The target was the bacterial UPF0235 protein BWZ02_01255.

Target sequence: MSTSPNPAAANTPAWLRPHSNGVLLRLHVQPRAGRTEVCGEFGDRLKLRVAGPPVDNKANREIIAFLAKALAVSRGEITIVRGETGRDKDVLAHGVTAAAAAAALRT

Starting nanobody, numbered sequentially along the chain: QVQLQESGGGLVQPGGSLRLSCAASGSISGYYMTGWYRQAPGKQREPVAISRSGYPPTYAEPVKGRFTISRDNAQNKVYLQMNSLKPEDTAVYYCWLWKGGGGYESWGQGTQVTVSS

Folding the sequences together gives this model.
């Protein structure tokens, strides 16, 4: 594989971990925003303001839609794998390299 | 999958300018992302300037207003104009392309930029 040096080393942000066929994104989510946007880092997580109320699946659907658009993958490639009901969420994004996720989501 | 080669790096004084060029071995017009990363010693490789299809370019905060990404689809080249260079811009700069979801990623070999008195 002729990719960049090991992305799991010191060369990846704490919120971004390589995963088979994709990346794992470690998010800190703040609902009830006017629009969905990346807002820097919160500890070792990427802070994401999320449009709309934190009811039922609305916030999670908004997160998935936002990430799918930002990463140029279908919504089916985005799965919340931990923290479905909490502010701290781990999200799996298939079909995306670590470099592409960093390019799309870092600042 | 294209091959990438950077050129235009070197030693420059603070306040100076450099223009980096990235030559691709094939068409770049179908790539979702084109751009430049940099890596200073002991630091993460980080995005510097990214052109995403259908969007204005994005820049890392420390380089906004000083760096400009551009490209020439006819010649399959990507450029980074770097003005008002500072010592903290010292890094190896990598050209990078990504085809899009499920697609290929290509990296150049890197070109050293050193900003020093």

All structures here were computed, and every effect on binding was a prediction from the modelled interface rather than a measurement.

## Mutant 1: Y55T, W98F, G102W

Once Y55T, W98F and G102W were made, the binder was predicted to grip more loosely than the starting design, which remained the running best. In CDR3, W98 had rested against target L71 and A100, whereas F98 met V96 and A100. W102 reached target N21, E77, H94 and G95 and hydrogen-bonded to E77, but gave up glycine's backbone bond to G95. In CDR2, T55 lost a faint touch on target K69. The added contacts apparently did not repay the losses, though no single mutation could be blamed.

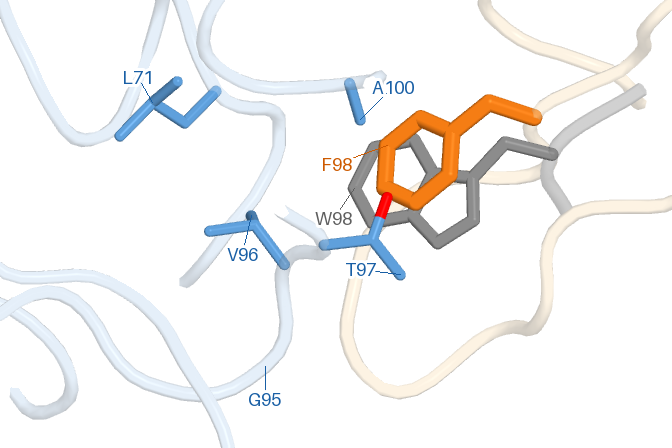
W98F near target L71, V96 and A100, with the old side chain gray, the new one orange and target residues blue. The close-ups each come from a single predicted structure, whose polar contacts are dashed; some don't hold up in repeat predictions, and the text doesn't count them.

## Mutant 2: Y32K, G102S, E105Q

Y32K, G102S and E105Q vs. the running best: far weaker predicted binding. Originally, Y32 in CDR1 lay against target A72, G102 bonded to the backbone of target G95, and E105 hydrogen-bonded to target T97. The mutant could not be placed reliably, so it was unclear which of these loop contacts mattered.

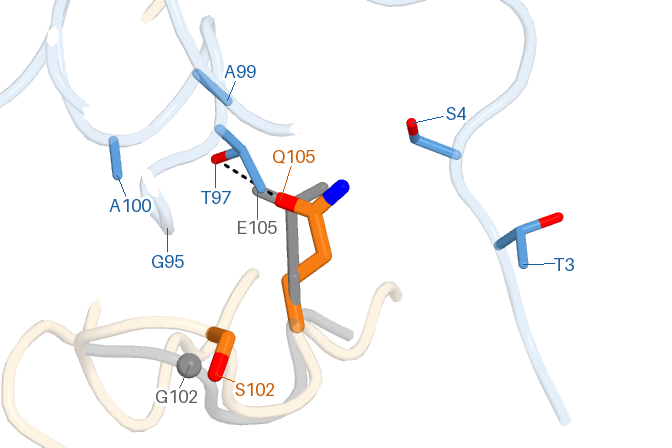
E105Q and G102S, with target G95, T97, A99 and A100.

## Mutant 3: Y32H, R52Q, T58W

The modelled grip of the Y32H, R52Q, T58W variant tightened, and it became the running best. In CDR2, T58 had made no lasting contact, but the much larger W58 reached target R106 and T107. H32 kept the contact with target A72, while Q52 lost arginine's hydrogen bond to the backbone of target A70 and only brushed the surface. A broad indole ring suits packing against arginine, so W58 was a plausible source of the gain, although it was not tested alone.

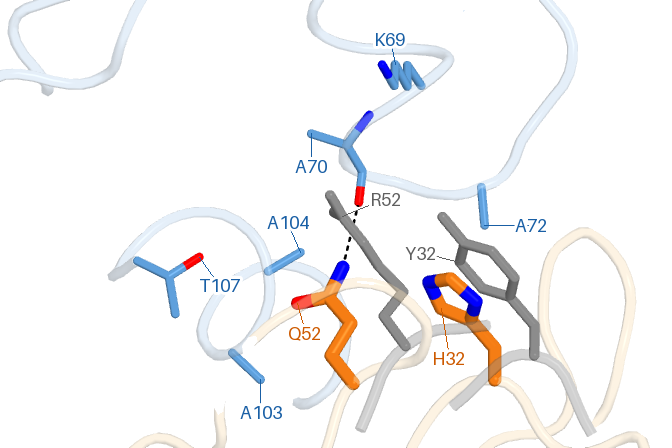
R52Q and Y32H, with target A70, A72, A103 and A104.

## Mutant 4: Q52V, W58E, W98L

The variant carrying Q52V, W58E and W98L behaved in the prediction as a severely compromised binder. It had no dependable binding orientation. The mutations removed both the ring lying on target R106 and T107 (W58) and the ring on target V96 and A100 (W98), so lost aromatic packing was a likely cause.

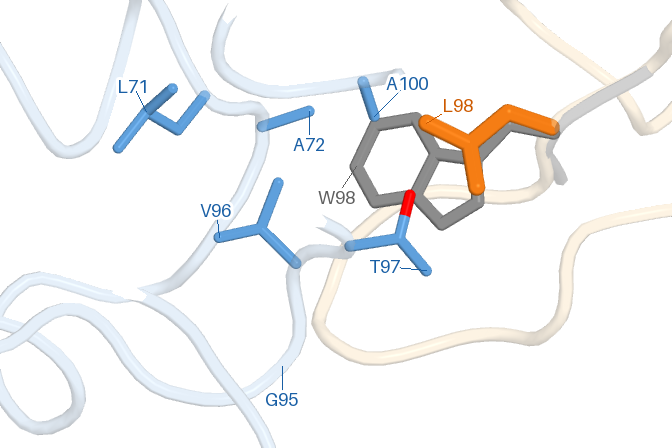
W98L laid onto the earlier design's pose, near target L71, V96 and A100.

## Mutant 5: W98L

The W98L variant was expected to show much weaker binding than the running best. This mutation alone was enough to leave the complex unresolved. Leucine is hydrophobic but smaller than tryptophan and not flat, which suggested that the patch at target V96 and A100 needed more than a greasy side chain.

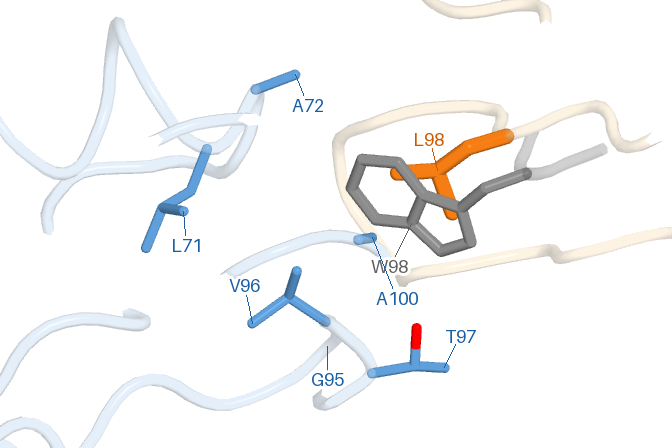
W98L among target L71, A72, V96 and A100.

## Mutant 6: I50N, S53R, W98Y

With I50N, S53R and W98Y in place, the binder was predicted to hold the target more tightly, and all three were carried forward. Y98 kept a ring against target A100 and added a hydrogen bond to the backbone of target L71, a combination that suits tyrosine's ring and hydroxyl. N50 only grazed target A103, where isoleucine had packed, and position 53 stayed off the target.

Elsewhere, H32 gained a hydrogen bond to the backbone of target A70, and the backbone bond to target G95 moved from binder G102 to G103. Y98 offered the clearest chemical explanation, but this mutant could not divide the credit.

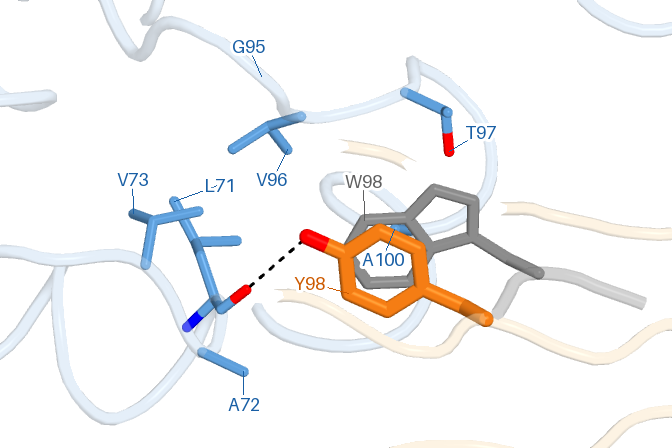
W98Y, with target L71, V96, T97 and A100.

## Mutant 7: Y98E

Y98E vs. the running best: far weaker, as computed. No trustworthy complex emerged. Glutamate removed the ring from target A100 and would have put a negative charge beside nonpolar side chains and backbone carbonyls, probably a poor place to shed its water.

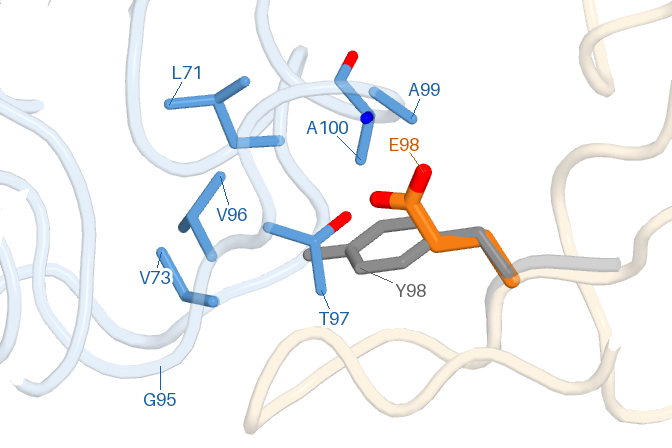
Y98E superimposed on the earlier design's pose, near target L71, V96 and A100.

## Mutant 8: G103S

The predicted grip of the G103S variant neither tightened nor loosened appreciably, so the running best kept its glycine. S103 lost the backbone hydrogen bond to target G95 and merely skimmed that residue, while framework Q44 gained a contact with target N11. Either that bond was worth little or the new contact made up for it.

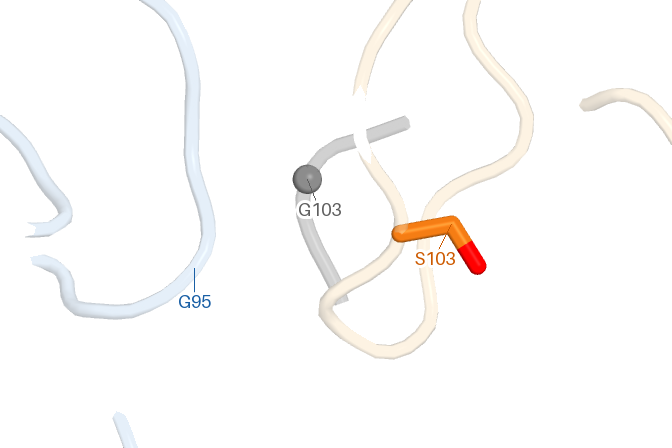
G103S beside target G95.

## Mutant 9: M33G, Y98L, G103D

The M33G, Y98L, G103D variant was modelled as a badly compromised binder. M33 had covered target A100, A103 and A104, a helical patch of alanines well suited to a flexible nonpolar chain. With that side chain and the Y98 ring gone, the nanobody docked differently: L98 lay on target A72, and D103 formed a salt bridge with target K69. That salt bridge evidently could not replace the original interface.

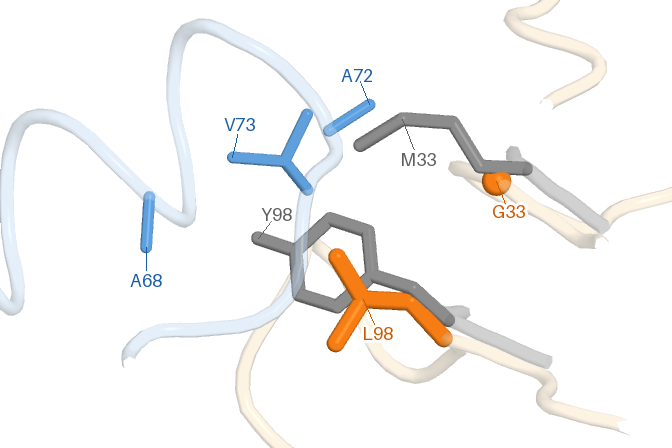
Y98L and M33G, with the old binder laid onto the new pose near target A68, A72 and V73.

## Mutant 10: H32I, Q52V, E105N

The H32I, Q52V, E105N variant was expected to bind far more weakly than the running best. In that design, H32 and Q52 both hydrogen-bonded to the backbone of target A70, and E105 to target T97. Isoleucine and valine side chains cannot make such bonds, and asparagine is shorter than glutamate. Lost polar contacts were a reasonable guess, with no reliable structure to check it against.

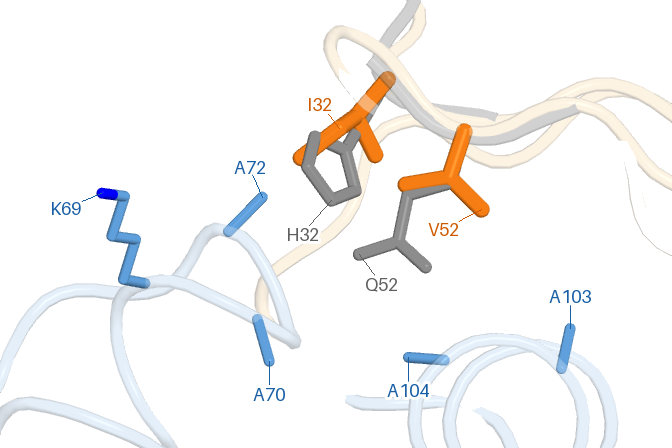
Q52V and H32I placed on the earlier design's pose, near target A70, A72 and A104.

## Mutant 11: P57L

Once P57L was made, the binder was predicted to grip more tightly, and this became the running best. Neither proline nor leucine made a steady target contact, so direct contacts did not explain the gain. Nearby Y55 did settle against target A70. Removing proline's backbone restraint may have let CDR2 adjust.

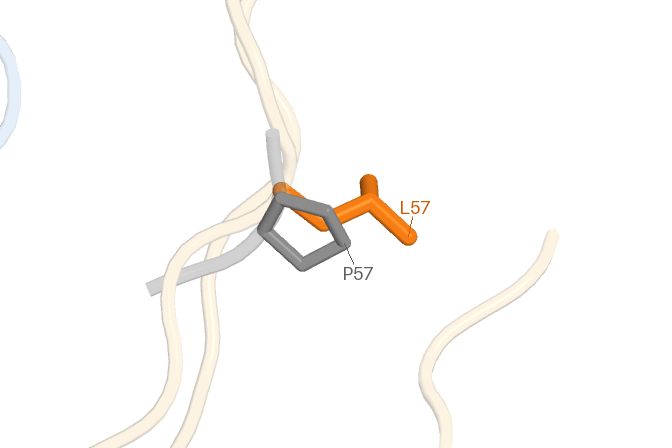
P57L, with no target residue close enough to be drawn.

## Mutant 12: G103D

G103D vs. the running best: much weaker in the prediction. D103 lost the backbone bond to target G95, and binder Q44 lost its contact with target A10. Serine had given up the same bond at no clear cost, so the likelier trouble was aspartate's charge or shape in this part of CDR3.

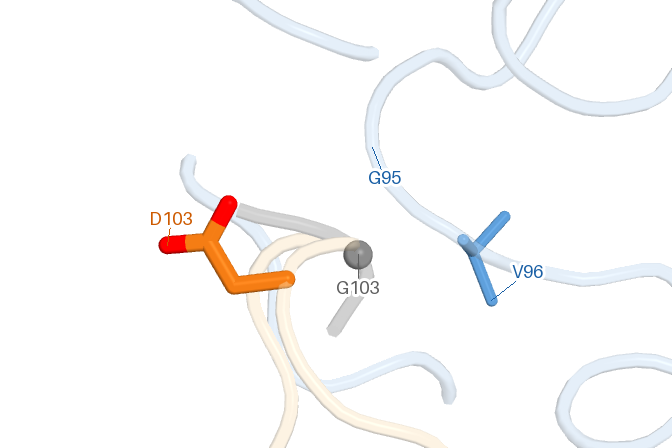
G103D, with target G95 and V96.

## Mutant 13: H32S, W96F, Y98E

The computed grip of the H32S, W96F, Y98E variant loosened sharply, with no credible docking. W96 had spanned target A99, A100 and A103, and H32 had engaged target A70 and A72. Both became smaller, but Y98E had already been very damaging alone, so little could be learned about them.

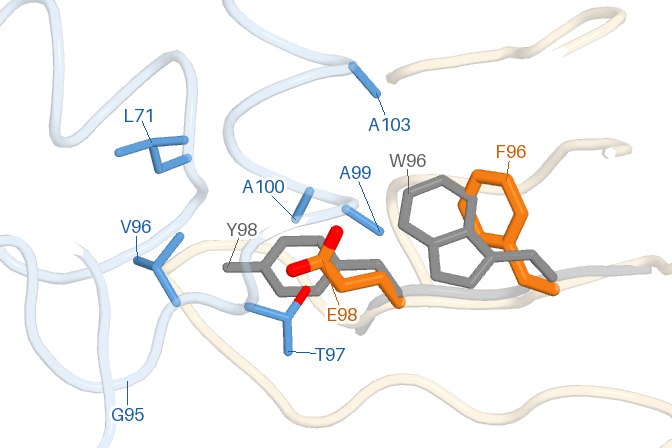
Y98E and W96F overlaid on the earlier design's pose, near target L71, A99, A100 and A103.

## Mutant 14: M33R

Variant M33R behaved in the model as a greatly compromised binder, and its position on the target was uncertain. Methionine had sat on target A100, A103 and A104. Their methyl groups offer no partner for a charge, so the longer, positive arginine probably could not be accommodated.

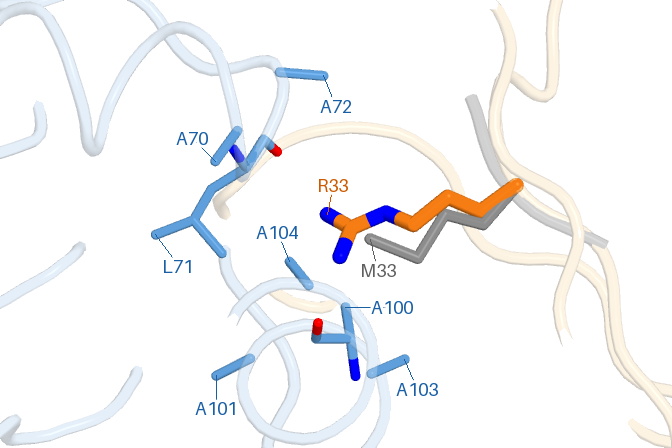
M33R laid onto the earlier design's pose, facing target A100, A103 and A104.

## Mutant 15: Y55S, Y98V, G103P

The Y55S, Y98V, G103P variant was expected to show far weaker binding than the running best. The nanobody changed pose, with V98 on target T79 and V81 instead of tyrosine's site at L71, T97 and A100. S55 and P103 made no lasting contact. Losing both rings and stiffening CDR3 with proline could each have contributed.

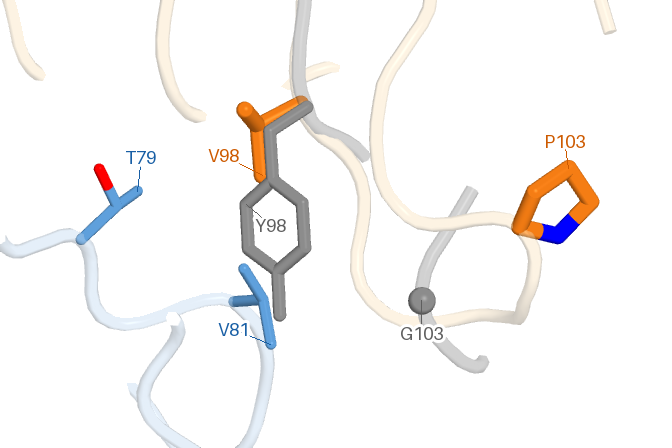
Y98V and G103P, with the old binder laid onto the new pose near target T79 and V81.

## Mutant 16: N50I

After the reversion N50I, the binder was predicted to grip more loosely than the running best. Isoleucine regained its packing against target A103, and W58 gained a hydrogen bond to that residue's backbone. However, Q52 lost its bond to target A70 and its contact with A104, and binder P47 came away from target R106. This isolated a benefit from N50, which hardly touched the target and perhaps worked by letting its neighbours sit well.

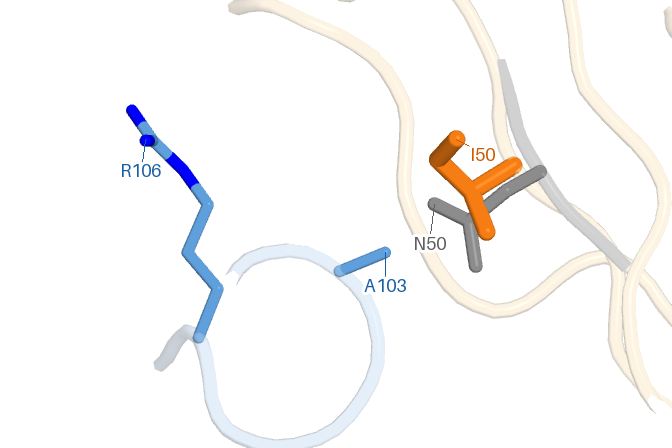
N50I beside target A103 and R106.

## Mutant 17: Q52F, W58Y, G101W

Q52F, W58Y and G101W vs. the running best: far weaker modelled binding. No reliable arrangement was found. G101 had made a backbone hydrogen bond with target A72, a close approach that may have left no room for tryptophan. F52 also lacked the amide for bonding to target A70, and Y58 offered target R106 a smaller ring.

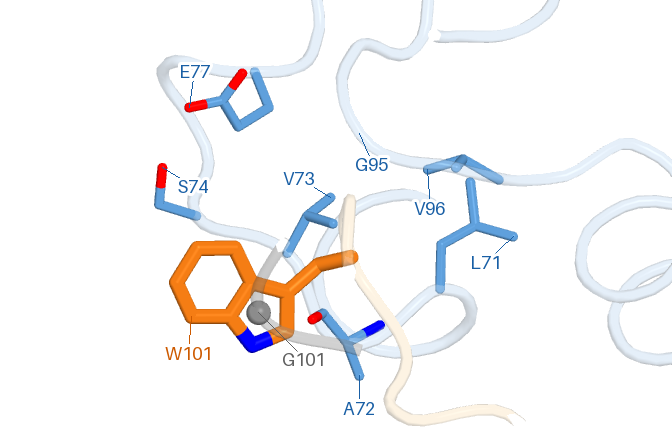
G101W set on the earlier design's pose, near target A72, V73, S74 and E77.

## Mutant 18: W58N, Y98V, G102Q

The predicted grip of the W58N, Y98V, G102Q variant loosened greatly, leaving no well-defined complex. G102 had only brushed target G95. The loss of W58 from target R106 and of Y98 from target L71, T97 and A100 seemed the likelier causes, though their effects were not separated.

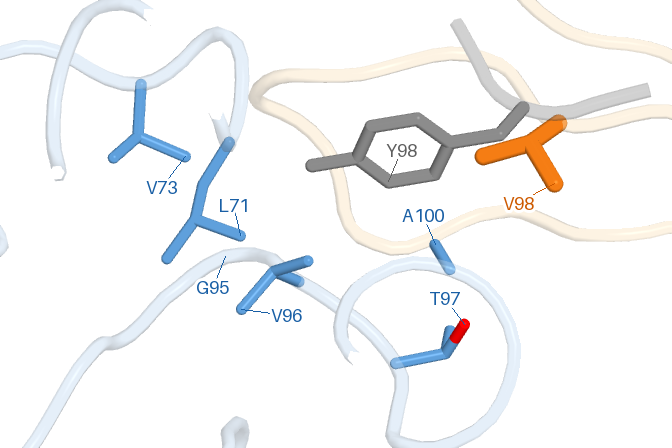
Y98V, with target L71, V96, T97 and A100.

## Mutant 19: Y98M

Variant Y98M was computed to be a severely compromised binder and could not be docked with confidence. Methionine kept hydrophobic bulk, but had neither a flat ring for target T97 and A100 nor a hydroxyl for the backbone of target L71. As with leucine, hydrophobicity alone appeared insufficient.

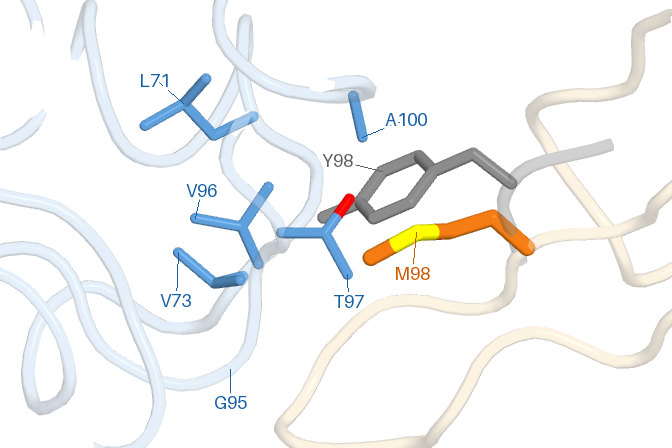
Y98M among target L71, V73, T97 and A100.

## The final design and what the target favored

The overall best was mutant 11, which carried Y32H, I50N, R52Q, S53R, P57L, T58W and W98Y. It was predicted to bind far better than the starting nanobody, with a confidently modelled interface.

Final sequence: QVQLQESGGGLVQPGGSLRLSCAASGSISGYHMTGWYRQAPGKQREPVANSQRGYPLWYAEPVKGRFTISRDNAQNKVYLQMNSLKPEDTAVYYCWLYKGGGGYESWGQGTQVTVSS

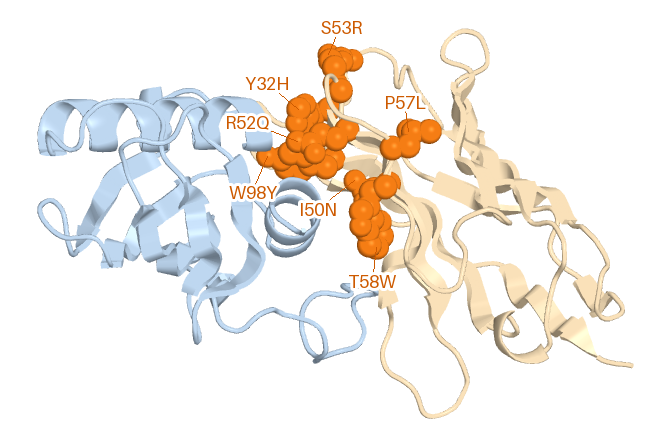
The whole final complex, with the target pale blue, the binder pale orange and side chains that differ from the start as orange spheres.

The predictions favored a nonpolar cover over the target's helical alanines A99, A100, A103 and A104, supplied by binder M33, W96 and Y98. Position 98 had the most evidence behind it and appeared to need a large aromatic side chain. Tryptophan served, and the best designs had tyrosine, which also bonded to the backbone of target L71.

Around that core, the favored designs had hydrogen-bonding side chains: H32 and Q52 for the backbone of target A70, and E105 for target T97. Glycines at 101 and 103 let CDR3 bond backbone to backbone with target A72 and G95, although serine was tolerated at 103. The rings of Y55 and W58 covered target A70 and R106, respectively. Most of these outer positions were changed only in combination, so their individual preferences were less certain. Single mutations did support N50 and L57, despite their having little or no target contact.

The predictions argued against aliphatic or acidic replacements at binder position 98, arginine at 33, aspartate at 103 and a return to isoleucine at 50. They also gave no reward for new contacts that came at the expense of the ring at 98 and the packing over the target's alanines.